The target is a DNA-binding transcriptional regulator of the MarR family from Eubacteriales, or possibly one domain of it. Its binding site is mostly helical, a spread of aromatic and aliphatic side chains with charged residues among them.

Target sequence: MKKTLAFFTTFLYKDFSKFCNEKLQKIGLSKGLLYFVIYIGRHPKCSPGNLSSELRFDSGHTTRALEKLVQNEFVLREKSESDKRAYILSLTEKGEEALKVIYSLFSQWDEKVFSDIEEDERTQLISLMEKIIQKKGENKWNIQ

The starting design is a minibinder of 68 residues: MSEEDLTEEEYKAMLEFFKQMNIIDKLEEKYKKNGSLTPEEIEKLLTAAAIVLFLMIFLFIRRYRRRQ

Binder helix 1 lies against the target's Tyr13, Tyr35, Ile38 and Phe106, while helix 2 runs from the target's Tyr13 past Trp109 to Ile126 and Glu130. All structures and binding effects described here are computed predictions, not laboratory measurements. Each variant is built on the template, meaning the best design so far, and all mutations are in the binder.

The first variant combines E16D, F17L and I61L, and in brief, its predicted binding is far worse. Binder Phe17 rests against the target's Tyr13, Phe16 and Phe106, whereas leucine reaches only Phe106. At binder position 61, leucine loses the target's Met129, and position 16 has no lasting contact either way. Thinner packing on both helices is a plausible cause, although the mutations cannot be judged separately.

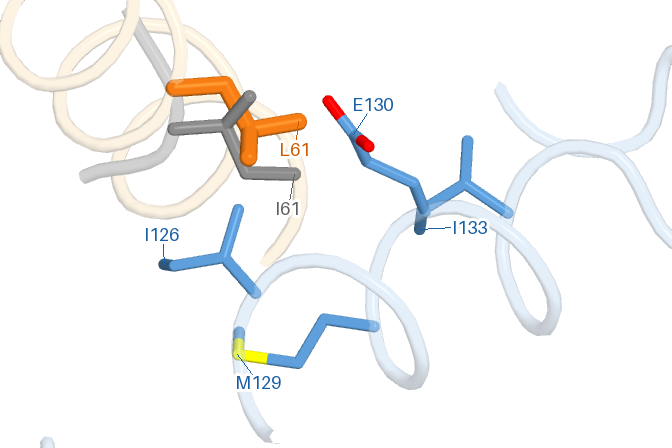
I61L is shown with the old side chain in gray, the new one in orange, and target residues Ile126, Met129, Glu130 and Ile133 in blue. Throughout, dashed lines are the polar contacts of just the one model drawn; a bond that most other predictions lack is treated as absent in the text.

The variant with M21D and R65V is predicted to lower affinity. Binder Met21 lies against the target's Tyr13, Ser17 and Lys31. Aspartate gives up Ser17 but forms a hydrogen bond to Tyr13 and a salt bridge to Lys31. Meanwhile, valine removes the salt bridge from binder Arg65 to target Glu130. New polar contacts need not be a net gain, since a charge entering an interface must shed water.

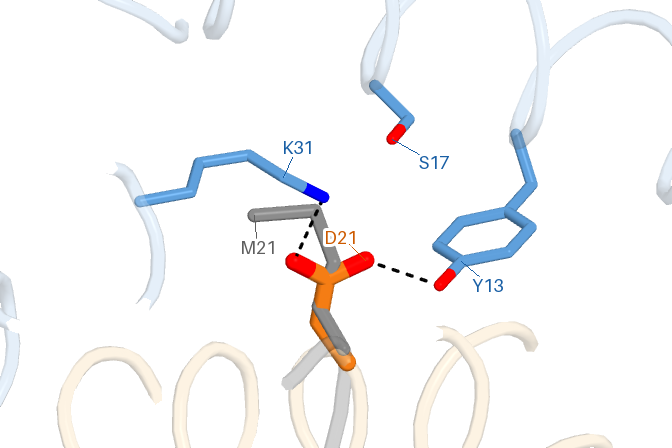
M21D is shown with target residues Tyr13, Ser17 and Lys31.

Together, I51R and M56F make for a stronger predicted binder. Binder Phe56 meets the same target residues as methionine did: Leu12, Tyr13, Phe16 and Trp109. A rigid ring may fill this aromatic pocket better, and the binder's Leu53 and Ile57 gain contacts with target Tyr13 and Thr9, respectively. Position 51 has no consistent partner before or after, though a contribution cannot be excluded. Both mutations enter the template.

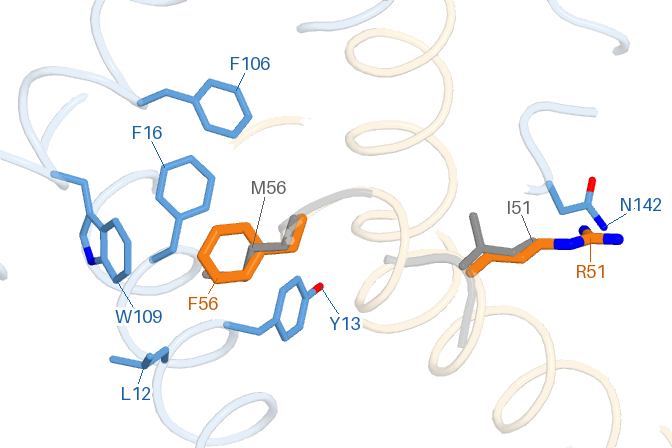
M56F and I51R are shown with target residues Leu12, Tyr13, Phe16, Trp109 and Asn142.

Judged against this new template, the K12R, E16V and I61M variant has a looser modelled hold. Binder Arg12 only grazes the target's Trp141 and Ile143, position 16 still touches Ile143, and binder Met61 keeps isoleucine's partners. The contacts do not explain the decline.

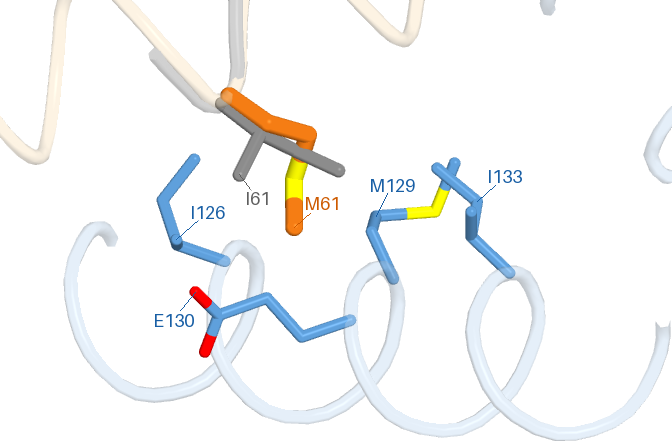
I61M is shown with target residues Ile126, Met129, Glu130 and Ile133.

If I had to sum up the prediction for E28Y with R67W, it would be much worse. Binder Glu28 forms a salt bridge with target Lys14, and tyrosine supplies nothing in its place. Tryptophan at binder position 67 removes a positive charge near target Arg122 but finds no partner. The lost salt bridge, along with lost packing on target Tyr13 and Trp141, may outweigh any relief from repulsion.

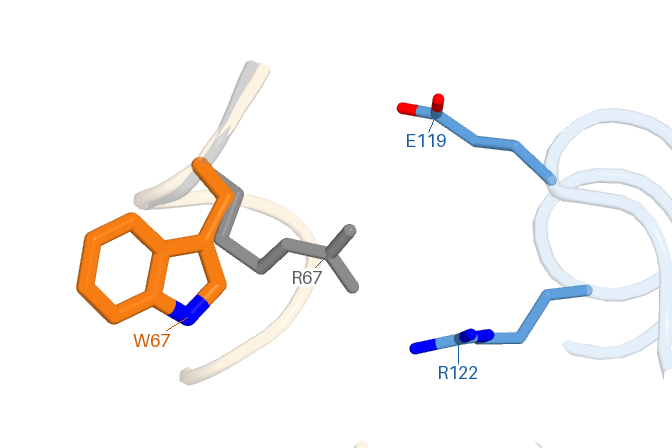
R67W is shown with target residues Glu119 and Arg122.

The I57K and R63K variant comes out as sharply affinity-lowering in the prediction. No reliable bound arrangement emerges, so only the old contacts can guide us. Binder Ile57 sits among the target's Thr9, Met129 and Ile133, a largely nonpolar setting likely to resist lysine's charge. Binder Arg63 lies on target Phe106 and pairs with Asp110, and lysine may not reproduce that geometry.

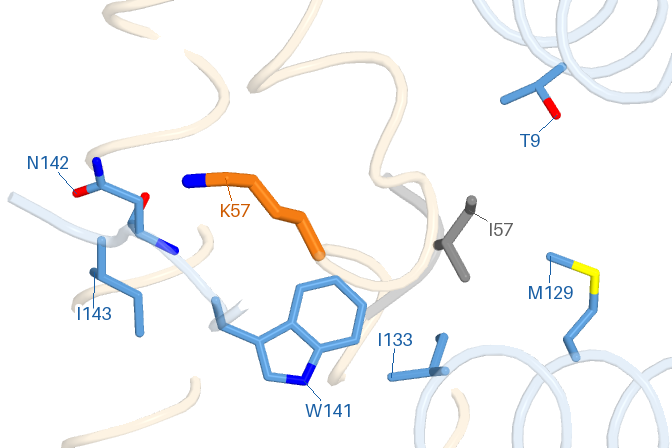
I57K, overlaid on the template's pose, is shown with target residues Thr9, Met129 and Ile133.

E8H, L15N and F58L leave the design a far weaker predicted binder. Histidine drops the salt bridge between binder Glu8 and target Arg42. At binder position 15, asparagine loses the target's Leu55 and sets a polar amide against its Tyr35 and Ile38. Either change could be costly, while binder Leu58 preserves phenylalanine's contact with target Trp141.

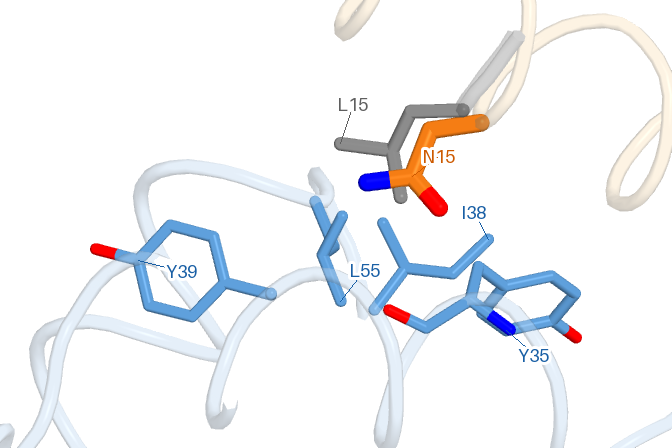
L15N is shown with target residues Tyr35, Ile38, Tyr39 and Leu55.

Compared with the template, the E9K, Y11Q and L55Q variant is expected to grip much more loosely. Binder Tyr11 rests on the target's Ile38, Arg42 and His43; glutamine trades that packing for a hydrogen bond to Arg42 and contact with Tyr103. The binder's Lys19 and Asn22 also lose their original hydrogen bonds, though Lys19 finds another, suggesting that helix 1 shifts. Binder positions 9 and 55 had little or no contact, making the missing ring the leading suspect.

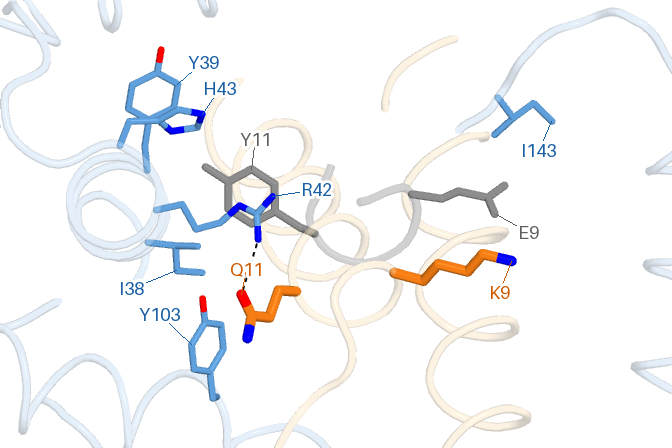
Y11Q and E9K are shown with target residues Ile38, Arg42, His43, Tyr103 and Ile143.

In a word, the forecast for L6I with Y64L is worse. Binder position 6 stays on target Tyr103. Binder Tyr64 hydrogen-bonds to the target's Glu119 and Thr123 and lies along Arg122, Thr123 and Ile126, whereas leucine touches only Leu125 and Ile126. The nearby binder residues Phe60 and Ile61 also lose some contacts, so the smaller side chain may seat this end of helix 2 less well.

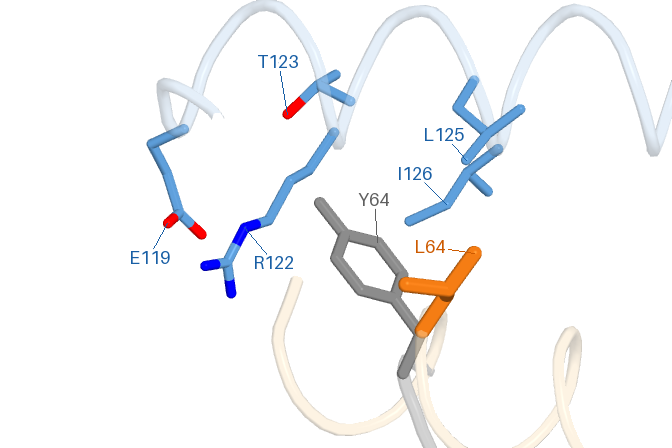
Y64L is shown with target residues Glu119, Arg122, Thr123, Leu125 and Ile126.

The variant carrying K19Q and I57Y is computed to reduce affinity. Binder Gln19 keeps lysine's hydrogen bond to the backbone of target Leu55 and avoids repulsion from target Arg56, but loses contact with target Phe57. The binder's own Tyr57 retains target Thr9 and Met129 while losing Ile133. Poorer packing at either position could account for the result.

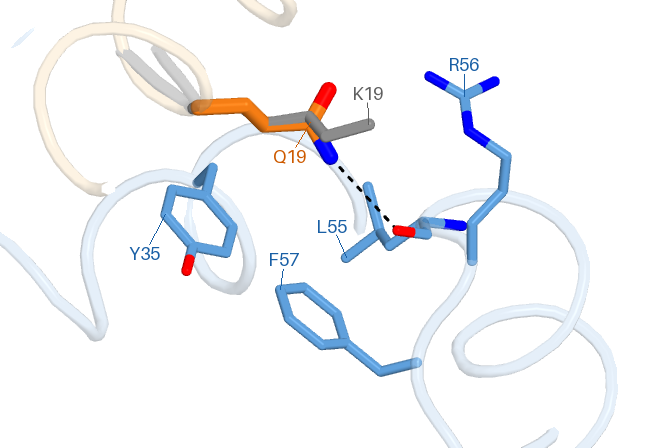
K19Q is shown with target residues Tyr35, Leu55, Arg56 and Phe57.

E8K, F18E and R63I yield a much weaker binder in the model, with no trustworthy placement on the target. Binder Phe18 normally nestles among the target's Leu34, Tyr35, Ile38 and Phe106, where a carboxylate would probably be expensive to bury. The other mutations remove the acidic partner of target Arg42 and the basic partner of target Asp110. Any of the three could contribute.

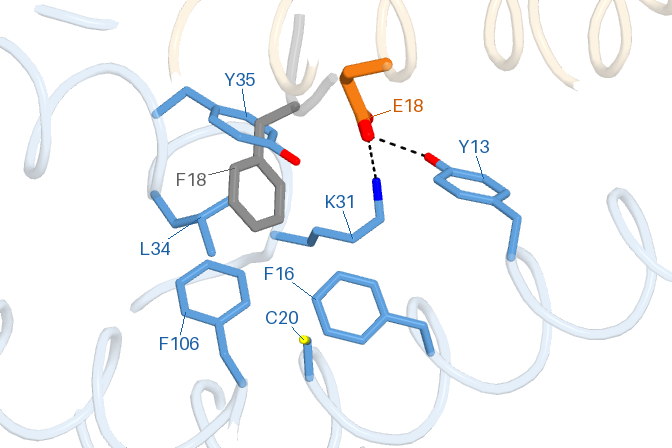
F18E is shown with target residues Phe16, Leu34, Tyr35 and Phe106.

Set beside the template, the L59W and I61W variant has a far looser predicted hold. Binder Leu59 touches target Phe106, and binder Ile61 touches target Ile126, Met129 and Glu130, yet neither tryptophan keeps a stable contact. Extra hydrophobic surface helps only if it fits, and these rings may be too bulky.

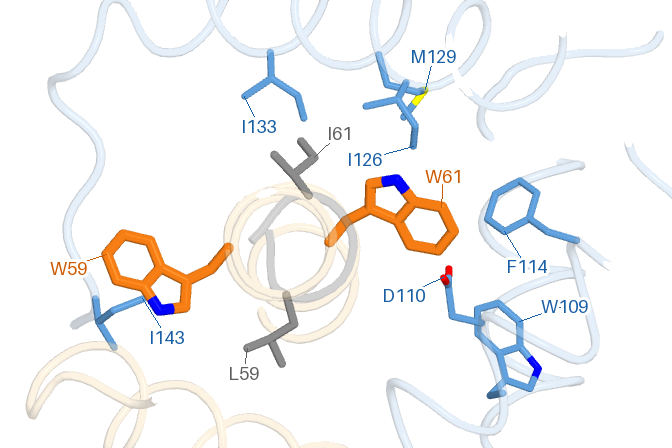
I61W and L59W are shown with target residues Trp109, Asp110, Ile126 and Met129.

My one-word summary of the prediction for M1I, I24V and D25E is neutral. Binder Ile1 stays on target Phe106 but loses a backbone hydrogen bond to Tyr103, and the shorter binder Val24 only brushes target Tyr13. Binder Glu25 keeps the salt bridge to target Lys31 and adds packing. Small gains and losses appear to cancel, and the template is unchanged.

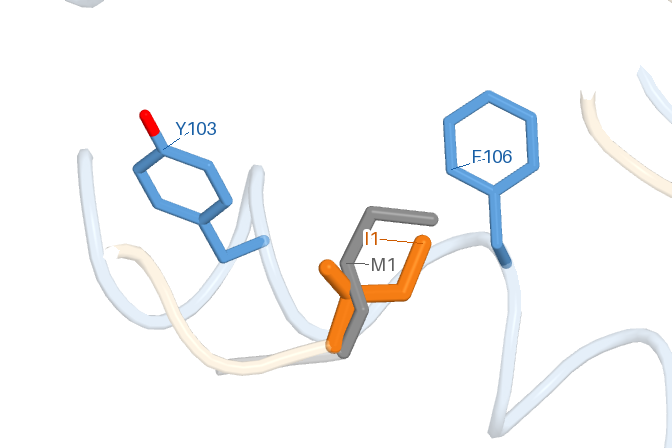
M1I is shown with target residues Tyr103 and Phe106.

The S2E, Y11F and N22D variant is predicted to enhance affinity. Binder Phe11 keeps tyrosine's packing on the target's Ile38, Arg42 and His43 and adds Tyr39, so the hydroxyl seems dispensable. Binder Asp22 retains the hydrogen bond to target Tyr35 and now touches Lys31, whose positive charge should suit it. Binder Glu2 merely skims target Tyr103, but the binder's Glu3 and Leu6 gain hydrogen bonds to target Arg42. The credit cannot be divided, and all three mutations join the template.

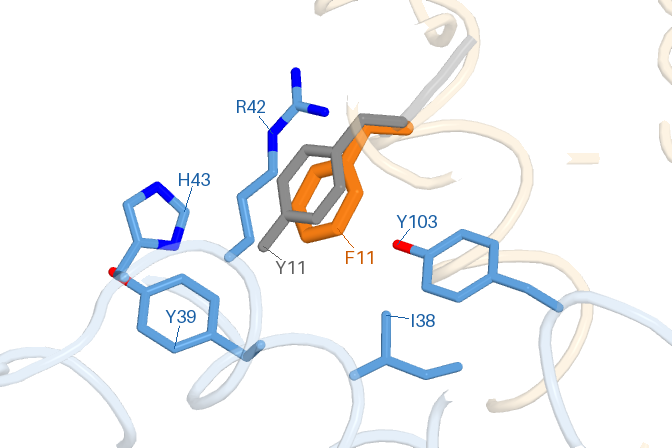
Y11F is shown with target residues Ile38, Tyr39, Arg42 and His43.

Against the updated template, the modelled hold of the L6M and Y64W variant is about as firm as before. Binder Met6 stays on target Tyr103 but loses the backbone hydrogen bond to Arg42. Binder Trp64 gives up tyrosine's hydrogen bonds while covering the target's Glu119, Arg122, Thr123 and Ile126. Given the earlier leucine result, broad coverage may matter more here than hydrogen bonding. Neither mutation is kept.

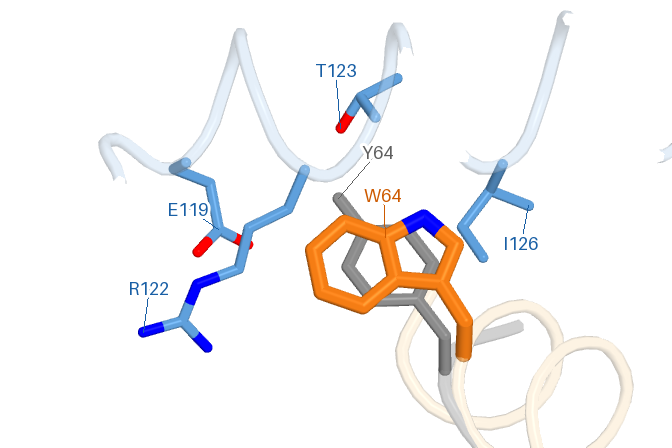
Y64W is shown with target residues Glu119, Arg122, Thr123 and Ile126.

For L15I with A49L, the computed verdict is, in short, neutral. Binder Ile15 loses the target's Tyr39 but keeps its Tyr35, Ile38 and Leu55, and binder position 49 has no persistent contact with either side chain. Unlike asparagine, isoleucine preserves the nonpolar character of position 15, which may explain the tolerance. The template stays as it is.

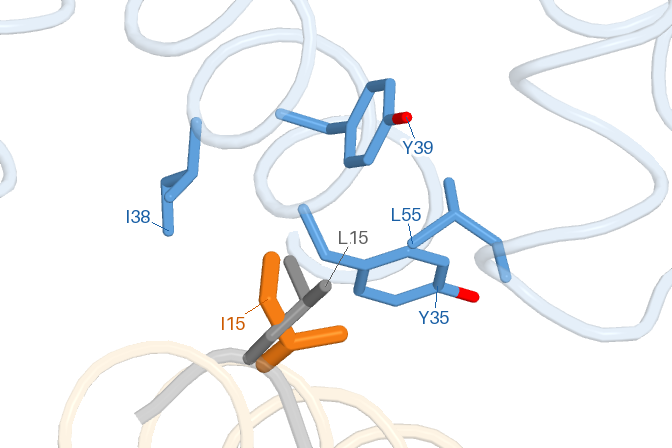
L15I is shown with target residues Tyr35, Ile38, Tyr39 and Leu55.

The best design overall carries S2E, Y11F, N22D, I51R and M56F. It is predicted to bind far better than the starting design, and its interface is modelled with confidence.

Final sequence: MEEEDLTEEEFKAMLEFFKQMDIIDKLEEKYKKNGSLTPEEIEKLLTAAARVLFLFIFLFIRRYRRRQ

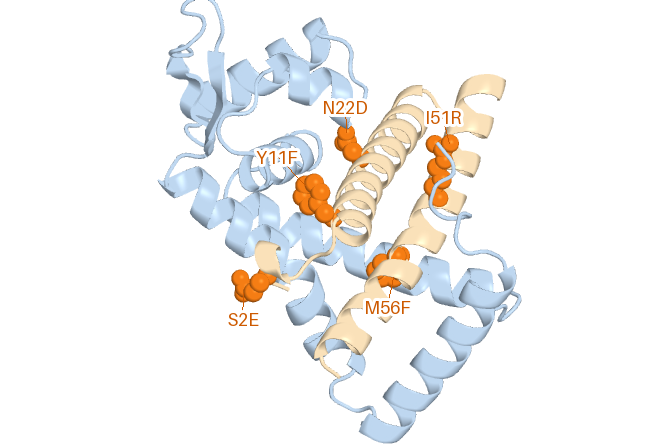
The whole final complex is shown with the target in pale blue, the binder in pale orange, and side chains that differ from the start as orange spheres.

The predictions favor a binder with well-fitted nonpolar side chains on both helices, though each preference is inferred from mutations made in groups. On helix 1, that means phenylalanine at 11, 17 and 18, with leucine or isoleucine at 15, covering the target surface around Tyr13, Tyr35, Ile38 and Phe106. On helix 2, it means phenylalanine at 56 for the pocket beside target Trp109, isoleucine at 57 and 61 near target Met129, and tyrosine or tryptophan at 64. The binder's Met21 and Leu59 are worth retaining, and its Met14 and Phe60 add packing but remain untested.

Around this core, the favored designs match the target's charges. Acidic binder residues face target Arg42 from position 8, Lys31 from 22 and 25, and Lys14 from 28, while the binder's Arg63 and Arg65 pair with target Asp110 and Glu130. The predictions disfavor variants that break these salt bridges, put polar or charged groups at binder positions 15, 18, 21 or 57, remove the rings at 11, 17 or 64, or crowd 59 and 61 with tryptophan.